The target is a DNA alkylation repair protein from Pseudomonadota: MKEANILTRKLINLFPEVEVRNTAKSILDSYGVESYEQEPVRVRLAIIKLSGSDIEELRKTTKAAKKDFRDILSWAEYPRQSIKWSFTNGLKNKKLAKKDRAEYKKWLNTY

The starting binder is a 122-residue nanobody (VHH): QVQLQESGGGLVQPGGSLRLSCAASGFTFNNYVLSWVRQAPGEGREWVSAIIWRTGDKYYADSVKGRFTIARDNVKNTLYLLMDSLKSDDTAVYYCARSHGYTVREDRVDIWGQGTQVTVSS

Residues are numbered sequentially along each chain, not by an antibody scheme. All structures here are predicted, and every effect on binding is a computational judgement of the modelled interface, not a measurement.

The site is largely helical. In the starting complex, binder CDR3 lies against target L50, W75, P79 and S86, while CDR2 and nearby residues cover target I83 and F87. Target K60, D71 and R80 form salt bridges with the binder. Substitutions always refer to binder residues.

## Mutant 1: I52M/H100F

In the starting design, I52 in CDR2 rests on target I83, and H100 in CDR3 on target K60. Predicted binding after I52M/H100F is stronger, and both substitutions are carried forward. M52 now spans target P79, R80 and I83, and F100 contacts target K60, T61, A64 and W75. Binder N31 also gains a hydrogen bond to the backbone of target K49. Fuller nonpolar packing probably explains the gain, although neither substitution can be credited alone.

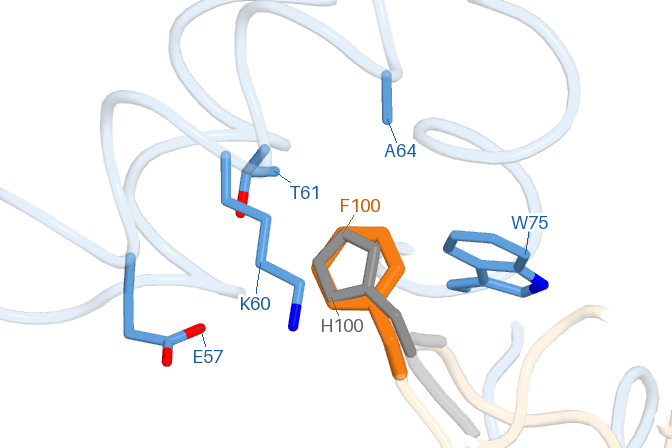
H100F beside target K60, T61, A64 and W75, with the old side chain gray, the new one orange and target residues blue. In every panel, a dashed line is a polar contact in that particular model; only those that persist from model to model count as bonds in the text.

## Mutant 2: D57Q/G101R/T103N

Binder D57 in CDR2 forms a salt bridge with target R80. In CDR3, G101 grazes target W75 and T103 hydrogen-bonds to target S86. The mutant's computed affinity is far lower than that of the best design so far. No reliable pose emerges. Loss of the salt bridge or crowding by an arginine in place of glycine could each contribute.

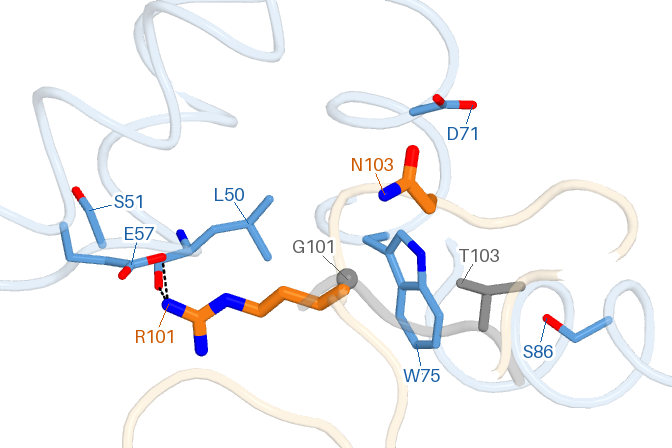
G101R and T103N, with target residues including D71, W75 and S86.

## Mutant 3: A50I/Y59Q

Both CDR2 residues touch target F87, and Y59 also lies against target I83 and K84. In the modelled complex, A50I/Y59Q binds far less favorably than the best design so far. The binder cannot be placed with confidence. Isoleucine may be too bulky beside target F87, or glutamine may be a poor replacement for an aromatic face.

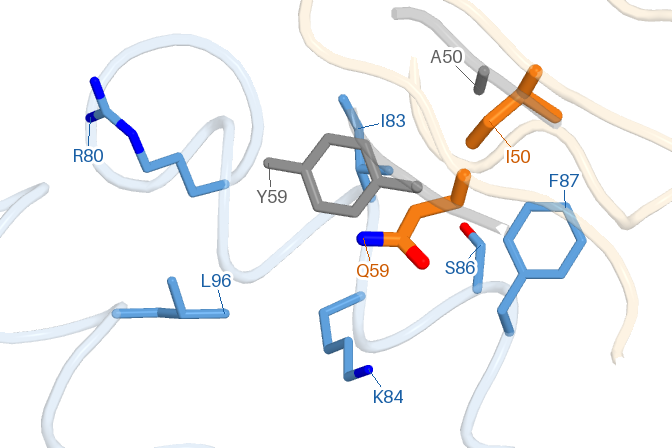
Y59Q and A50I, with target residues including I83, K84 and F87.

## Mutant 4: M52L

Binder M52 reaches from CDR2 across target P79, R80 and I83. With M52L, predicted binding moves downward. L52 makes no lasting target contact, and binder Y32 stops packing against target E57. Since both side chains are hydrophobic, shape is the likely difference: flexible, unbranched methionine can follow a surface that leucine does not reach.

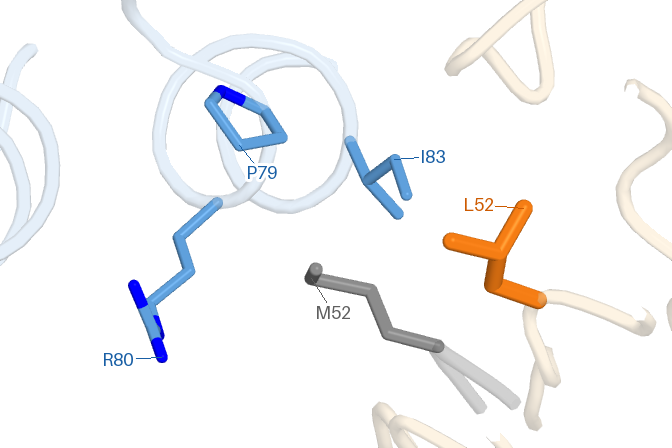
M52L beside target P79, R80 and I83.

## Mutant 5: N31L/G101D/V104H

N31 in CDR1 hydrogen-bonds to the backbone of target K49 and touches target L50. In CDR3, G101 skims target W75, while V104 rests on target S86 and F87, with a backbone hydrogen bond to the serine. Binding after these substitutions is predicted to be much weaker. The pose is too uncertain to assign contacts, but placing polar groups near the target's aromatic residues may be costly.

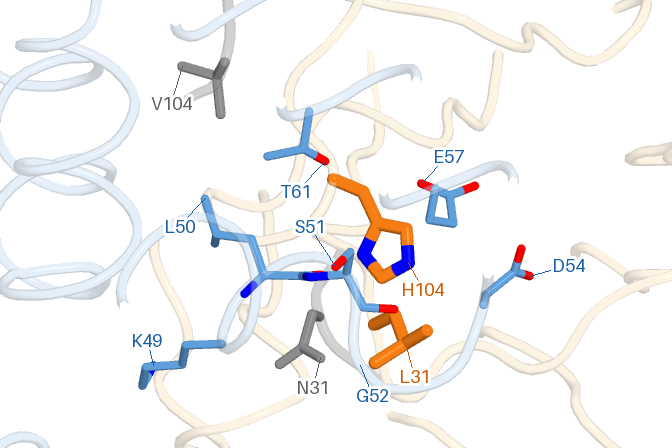
V104H and N31L overlaid on the earlier pose, with target residues including K49, L50 and S51.

## Mutant 6: Y32F/T103E

Y32 in CDR1 packs against and hydrogen-bonds to target E57, and binder T103 hydrogen-bonds to target S86. Compared with the best design so far, Y32F/T103E has a much lower expected affinity. No dependable arrangement is found. Both hydroxyls are removed, and the glutamate might be repelled by target D71, but these effects cannot be separated.

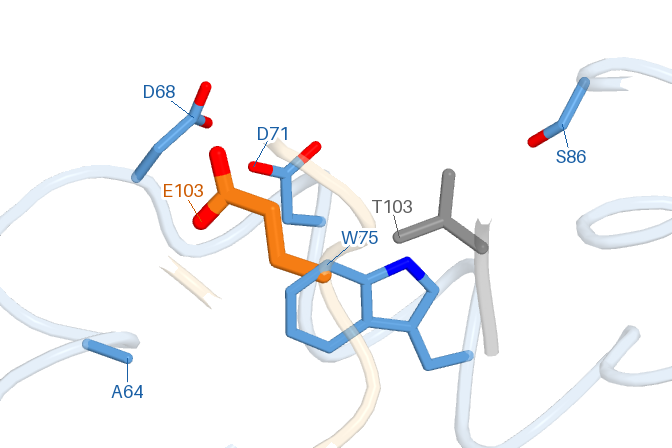
T103E overlaid on the earlier pose, with target residues including D71, W75 and S86.

## Mutant 7: K58T/S99Y/T103Y

K58 in CDR2 and S99 in CDR3 have no consistent target contact, whereas T103 has its hydrogen bond to target S86. In the computed complex, this mutant binds more favorably than the best design so far, and all three substitutions are kept. Y103 hydrogen-bonds to target D71 and lies against target W75 and S82, while T58 and Y99 stay off the interface.

Elsewhere, binder R98 gains a salt bridge with target E57, and binder V104 reaches target I83. Binder N31 loses its hydrogen bond, and binder A50 its contact with target F87. Y103, offering both a ring and a far-reaching hydroxyl, is a plausible contributor, though it is not tested alone.

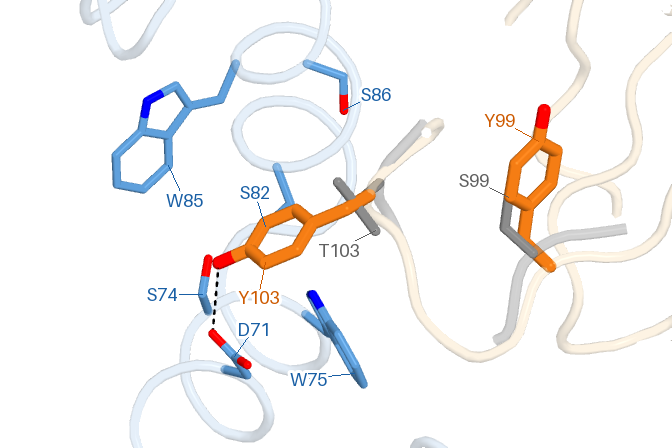
T103Y and S99Y, with target residues including D71, W75 and S82.

## Mutant 8: Y32H

Binder Y32 still leans on target E57 and hydrogen-bonds to it. The predicted effect of Y32H on binding is upward, and the substitution is retained. The smaller H32 only brushes target E57, so the contacts do not explain the improvement.

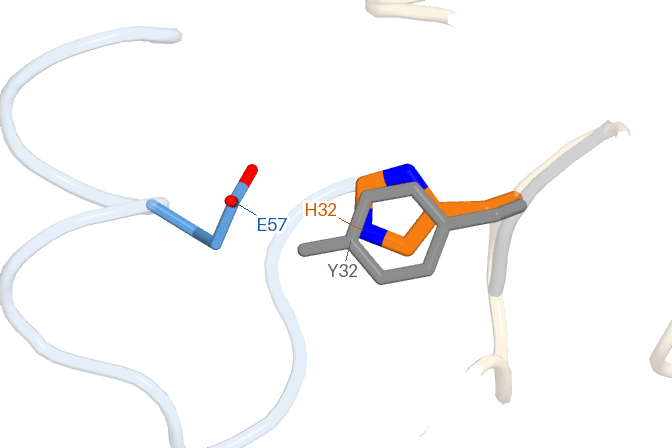
Y32H beside target E57.

## Mutant 9: R108S

R108 in CDR3 forms a salt bridge with target D71 and rests on target W75. Predicted binding after R108S is about the same, and the best design so far keeps its arginine. S108 has no stable target contact, but binder Y103 now packs against target D71. This may compensate, or the salt bridge may contribute little to begin with.

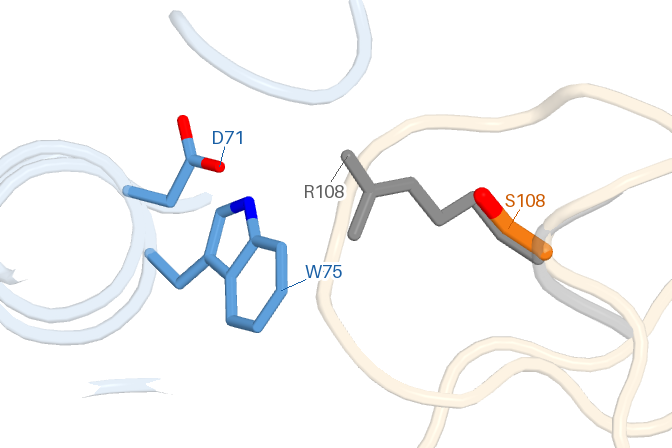
R108S with target D71 and W75.

## Mutant 10: F100T/Y102G/R108I

In CDR3, F100 contacts target K60, T61, A64 and W75, and R108 pairs with target D71. Y102 covers target L50, W75, P79 and I83, sharing a main-chain hydrogen bond with the last. The mutant's modelled affinity is far below that of the best design so far. The binder adopts a different pose, in which T100 is disengaged, G102 grazes target A64 and I108 grazes target S86. Removing both rings probably strips away the packing that positions the loop.

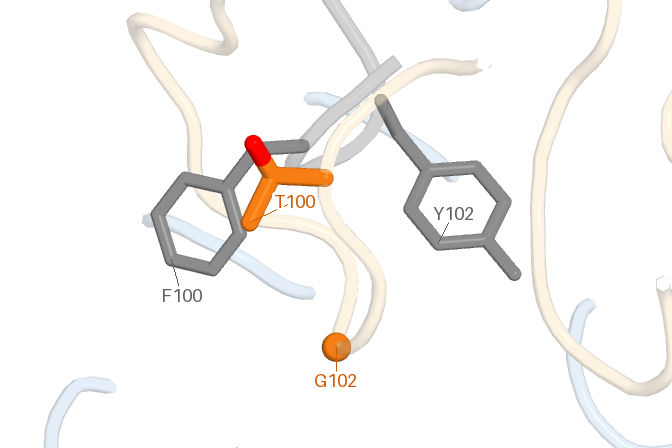
Y102G and F100T, with the earlier binder overlaid on the mutant's pose.

## Mutant 11: F100S/Y102F/Y103I

All three CDR3 rings touch target W75. Y103 also hydrogen-bonds to target D71 and contacts target S82 and W85. As modelled, this mutant binds much less favorably than the best design so far. Its position on the target is unresolved. Keeping a ring at binder position 102 seems insufficient when those at 100 and 103 are removed.

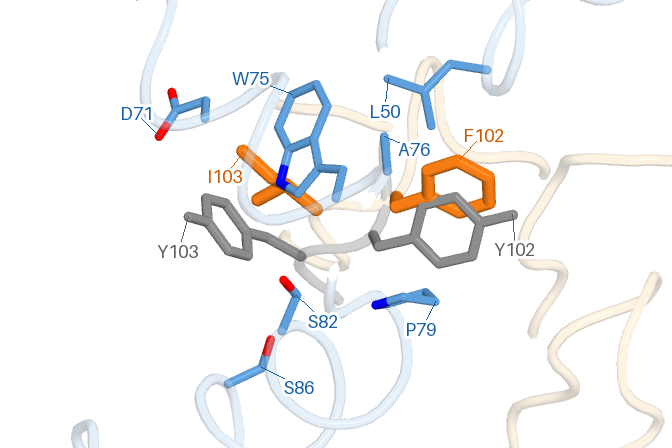
Y102F and Y103I overlaid on the earlier pose, with target residues including L50, D71, W75 and P79.

## Mutant 12: H32Y/Y103T

These substitutions restore two starting residues. Binder H32 lightly touches target E57, and Y103 engages target D71, W75, S82 and W85. Computed binding shifts downward. Y32 regains its hydrogen bond to target E57, and T103 touches and hydrogen-bonds to target W75. However, binder R98 loses its salt bridge with target E57, and binder F100 its contact with target T61. The result agrees with mutants 7 and 8 without showing how much each reversal costs.

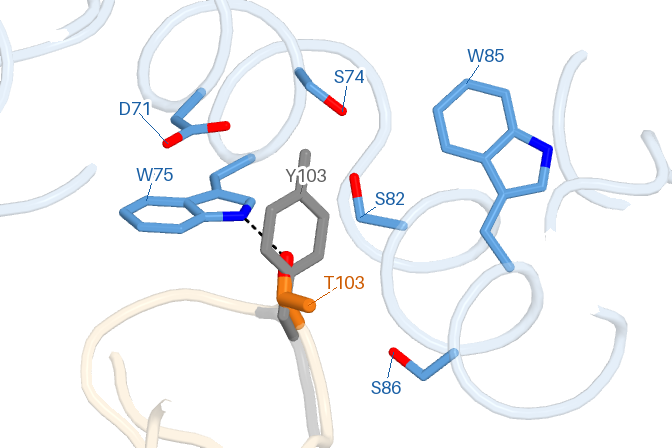
Y103T, with target residues including D71, W75, S82 and W85.

## Mutant 13: R54Y

R54 in CDR2 forms a salt bridge with target E103 but also sits near the like charge of target K49. Binding after R54Y is expected to be weaker. Y54 finds no steady partner, binder M52 and D57 no longer pack against target R80, and binder Y103 leaves target W85. The salt bridge apparently outweighs the nearby repulsion and may help seat CDR2.

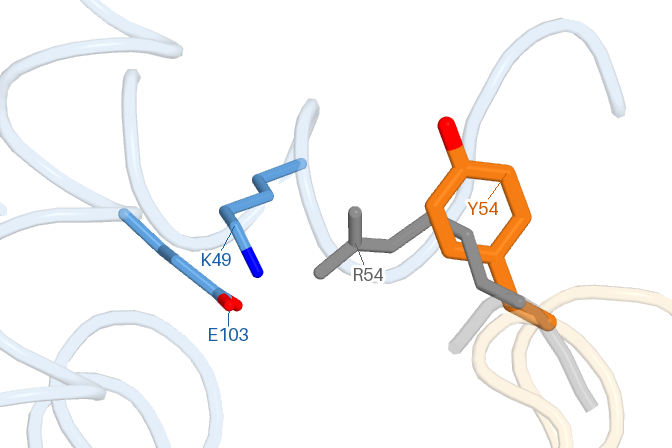
R54Y with target K49 and E103.

## Mutant 14: N31D/Y59L/Y103H

Binder N31 skims target K49 through G52, Y59 rests on target I83 and F87, and Y103 engages target D71, W75, S82 and W85. The predicted affinity is lower than that of the best design so far. D31 gains a salt bridge with target K49, and L59 contacts target I83, K84 and F87. H103, however, retains only target S82, and binder R54 loses its bridge to target E103. These losses may outweigh the new charge pair.

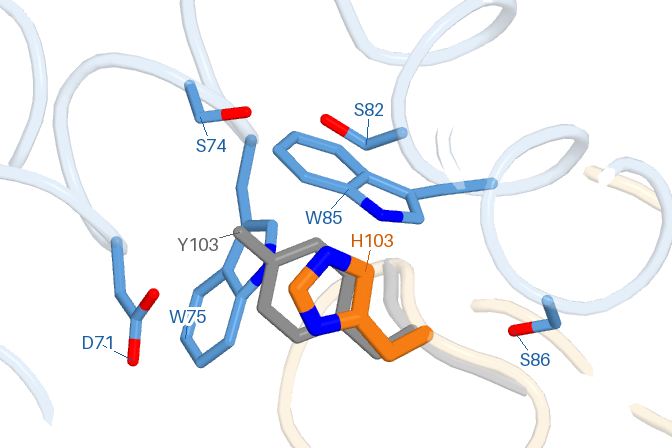
Y103H, with target residues including D71, W75, S82 and W85.

## Mutant 15: Y103W/V104R

Binder Y103 hydrogen-bonds to target D71, and its neighbor V104 sits on target I83 and F87, with a backbone hydrogen bond to target S86. In the calculation, Y103W/V104R binds far less favorably than the best design so far. No trustworthy pose results. Tryptophan is bulkier and lacks the hydroxyl, while arginine brings charge to a nonpolar patch, and either could be responsible.

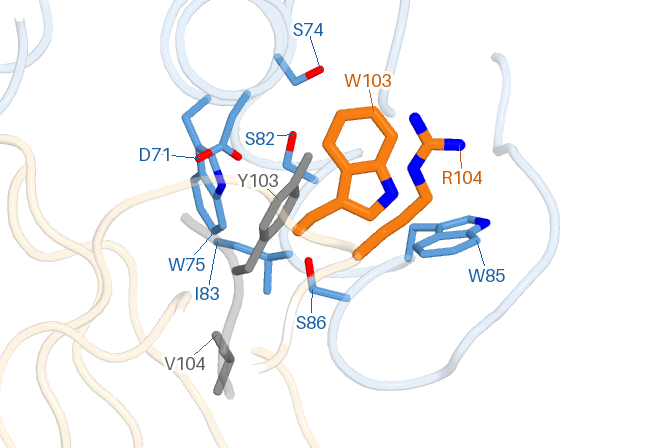
Y103W and V104R, with target residues including D71, W75, I83 and S86.

## Mutant 16: H32N/Y102W

Binder H32 has only a glancing contact with target E57, while Y102 lies across target L50, W75, P79 and I83. Predicted binding moves sharply downward. The pose shifts, leaving N32 without a steady contact and W102 on target W75 alone. CDR2 loses its packing against target R80 and its salt bridge with target E103. The larger ring may not fit the tyrosine's space, although H32N could share the blame.

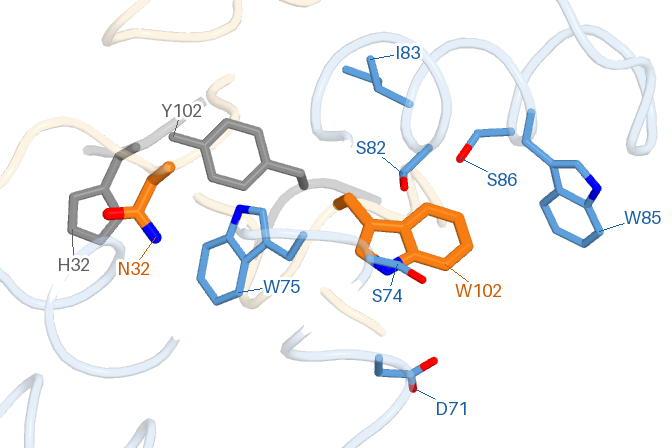
Y102W and H32N, with target residues including W75 and I83.

## Mutant 17: Y103R

The ring of binder Y103 meets target W75, S82 and W85, and the residue hydrogen-bonds to target D71. Modelled binding after Y103R is weaker. R103 touches only target W85 and forms no salt bridge with target D71. Binder D57 and V104 also lose packing against target R80 and I83, respectively. This single substitution suggests that tyrosine's fit matters more here than a complementary charge.

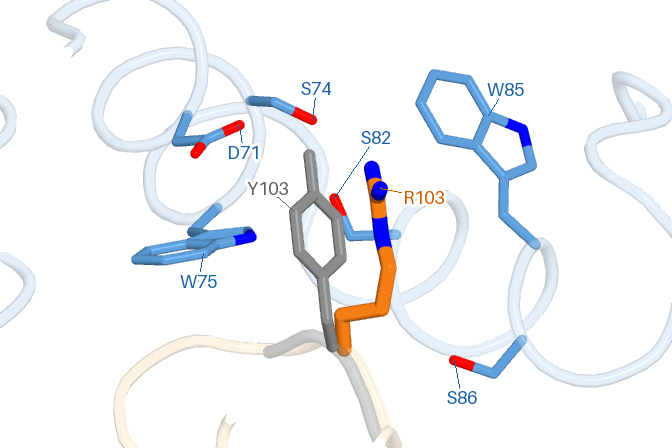
Y103R, with target residues including D71, W75 and W85.

## Mutant 18: T55A/Y59R/Y103N

In CDR2, T55 brushes target R80 and E103, and Y59 covers target I83 and F87. Binder Y103 engages target D71, W75, S82 and W85. Computed affinity is much lower than for the best design so far. The binder's placement is uncertain, but exchanging two aromatic residues for charged or polar ones plausibly undermines packing in both loops.

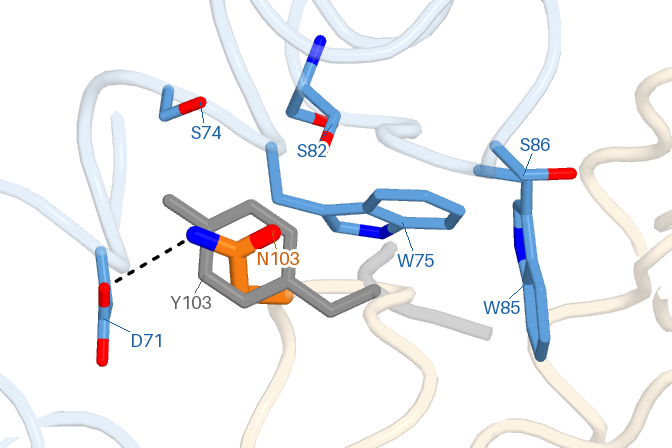
Y103N, with target residues including D71, W75, S82 and W85.

## Mutant 19: F100D

Binder F100 nestles among target K60, T61, A64 and W75. In the predicted complex, F100D binds far less favorably than the best design so far. No credible pose remains. Despite the nearby lysine, this surface probably calls for a ring, and a short, charged aspartate would fill it poorly and be costly to bury.

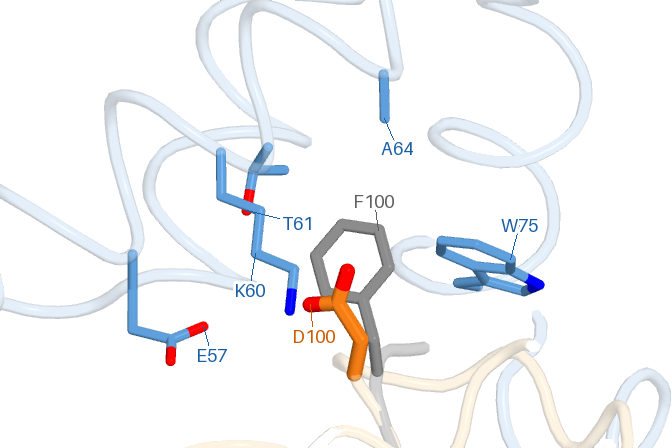
F100D overlaid on the earlier pose, with target residues including K60, T61, A64 and W75.

## The resulting design and the target's preferences

The best design overall is mutant 8, which carries Y32H/I52M/K58T/S99Y/H100F/T103Y. It is predicted to bind far better than the starting design, and its interface is modelled with confidence.

Its sequence is: QVQLQESGGGLVQPGGSLRLSCAASGFTFNNHVLSWVRQAPGEGREWVSAIMWRTGDTYYADSVKGRFTIARDNVKNTLYLLMDSLKSDDTAVYYCARYFGYYVREDRVDIWGQGTQVTVSS

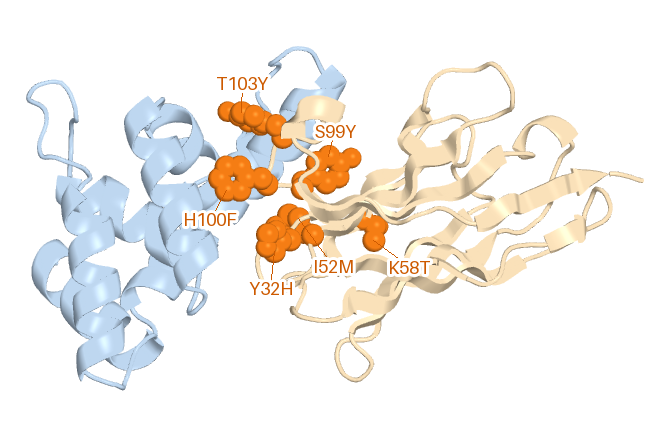
The whole final complex, with the target pale blue, the binder pale orange and side chains that differ from the start as orange spheres.

The predictions favor an aromatic CDR3 gathered around target W75. Binder F100 fills the surface by target T61 and A64, Y102 extends to target L50, P79 and I83, and Y103 combines ring packing with a hydrogen bond to target D71. Single substitutions support the choices at binder positions 100 and 103, whereas the evidence for 102 comes only from combined changes.

Beside this cluster, the favored design covers target P79, I83 and F87 with hydrophobic side chains: binder V33, W47, M52, Y59 and V104, with methionine preferred to leucine at 52. Salt bridges join binder R54, D57, R98 and D110 to target E103, R80, E57 and K60, respectively. Binder R54 appears worth keeping, while R108 can become serine with little predicted change. Histidine is preferred to tyrosine at binder position 32, for reasons the contacts do not reveal.

The predictions disfavor aspartate at binder position 100 and arginine at 103, even though an opposite charge lies nearby on the target. Less certainly, because the substitutions come in groups, they also argue against removing or enlarging the ring at binder position 102, replacing G101 with a charged residue, or putting strongly polar or charged side chains at 59 and 104.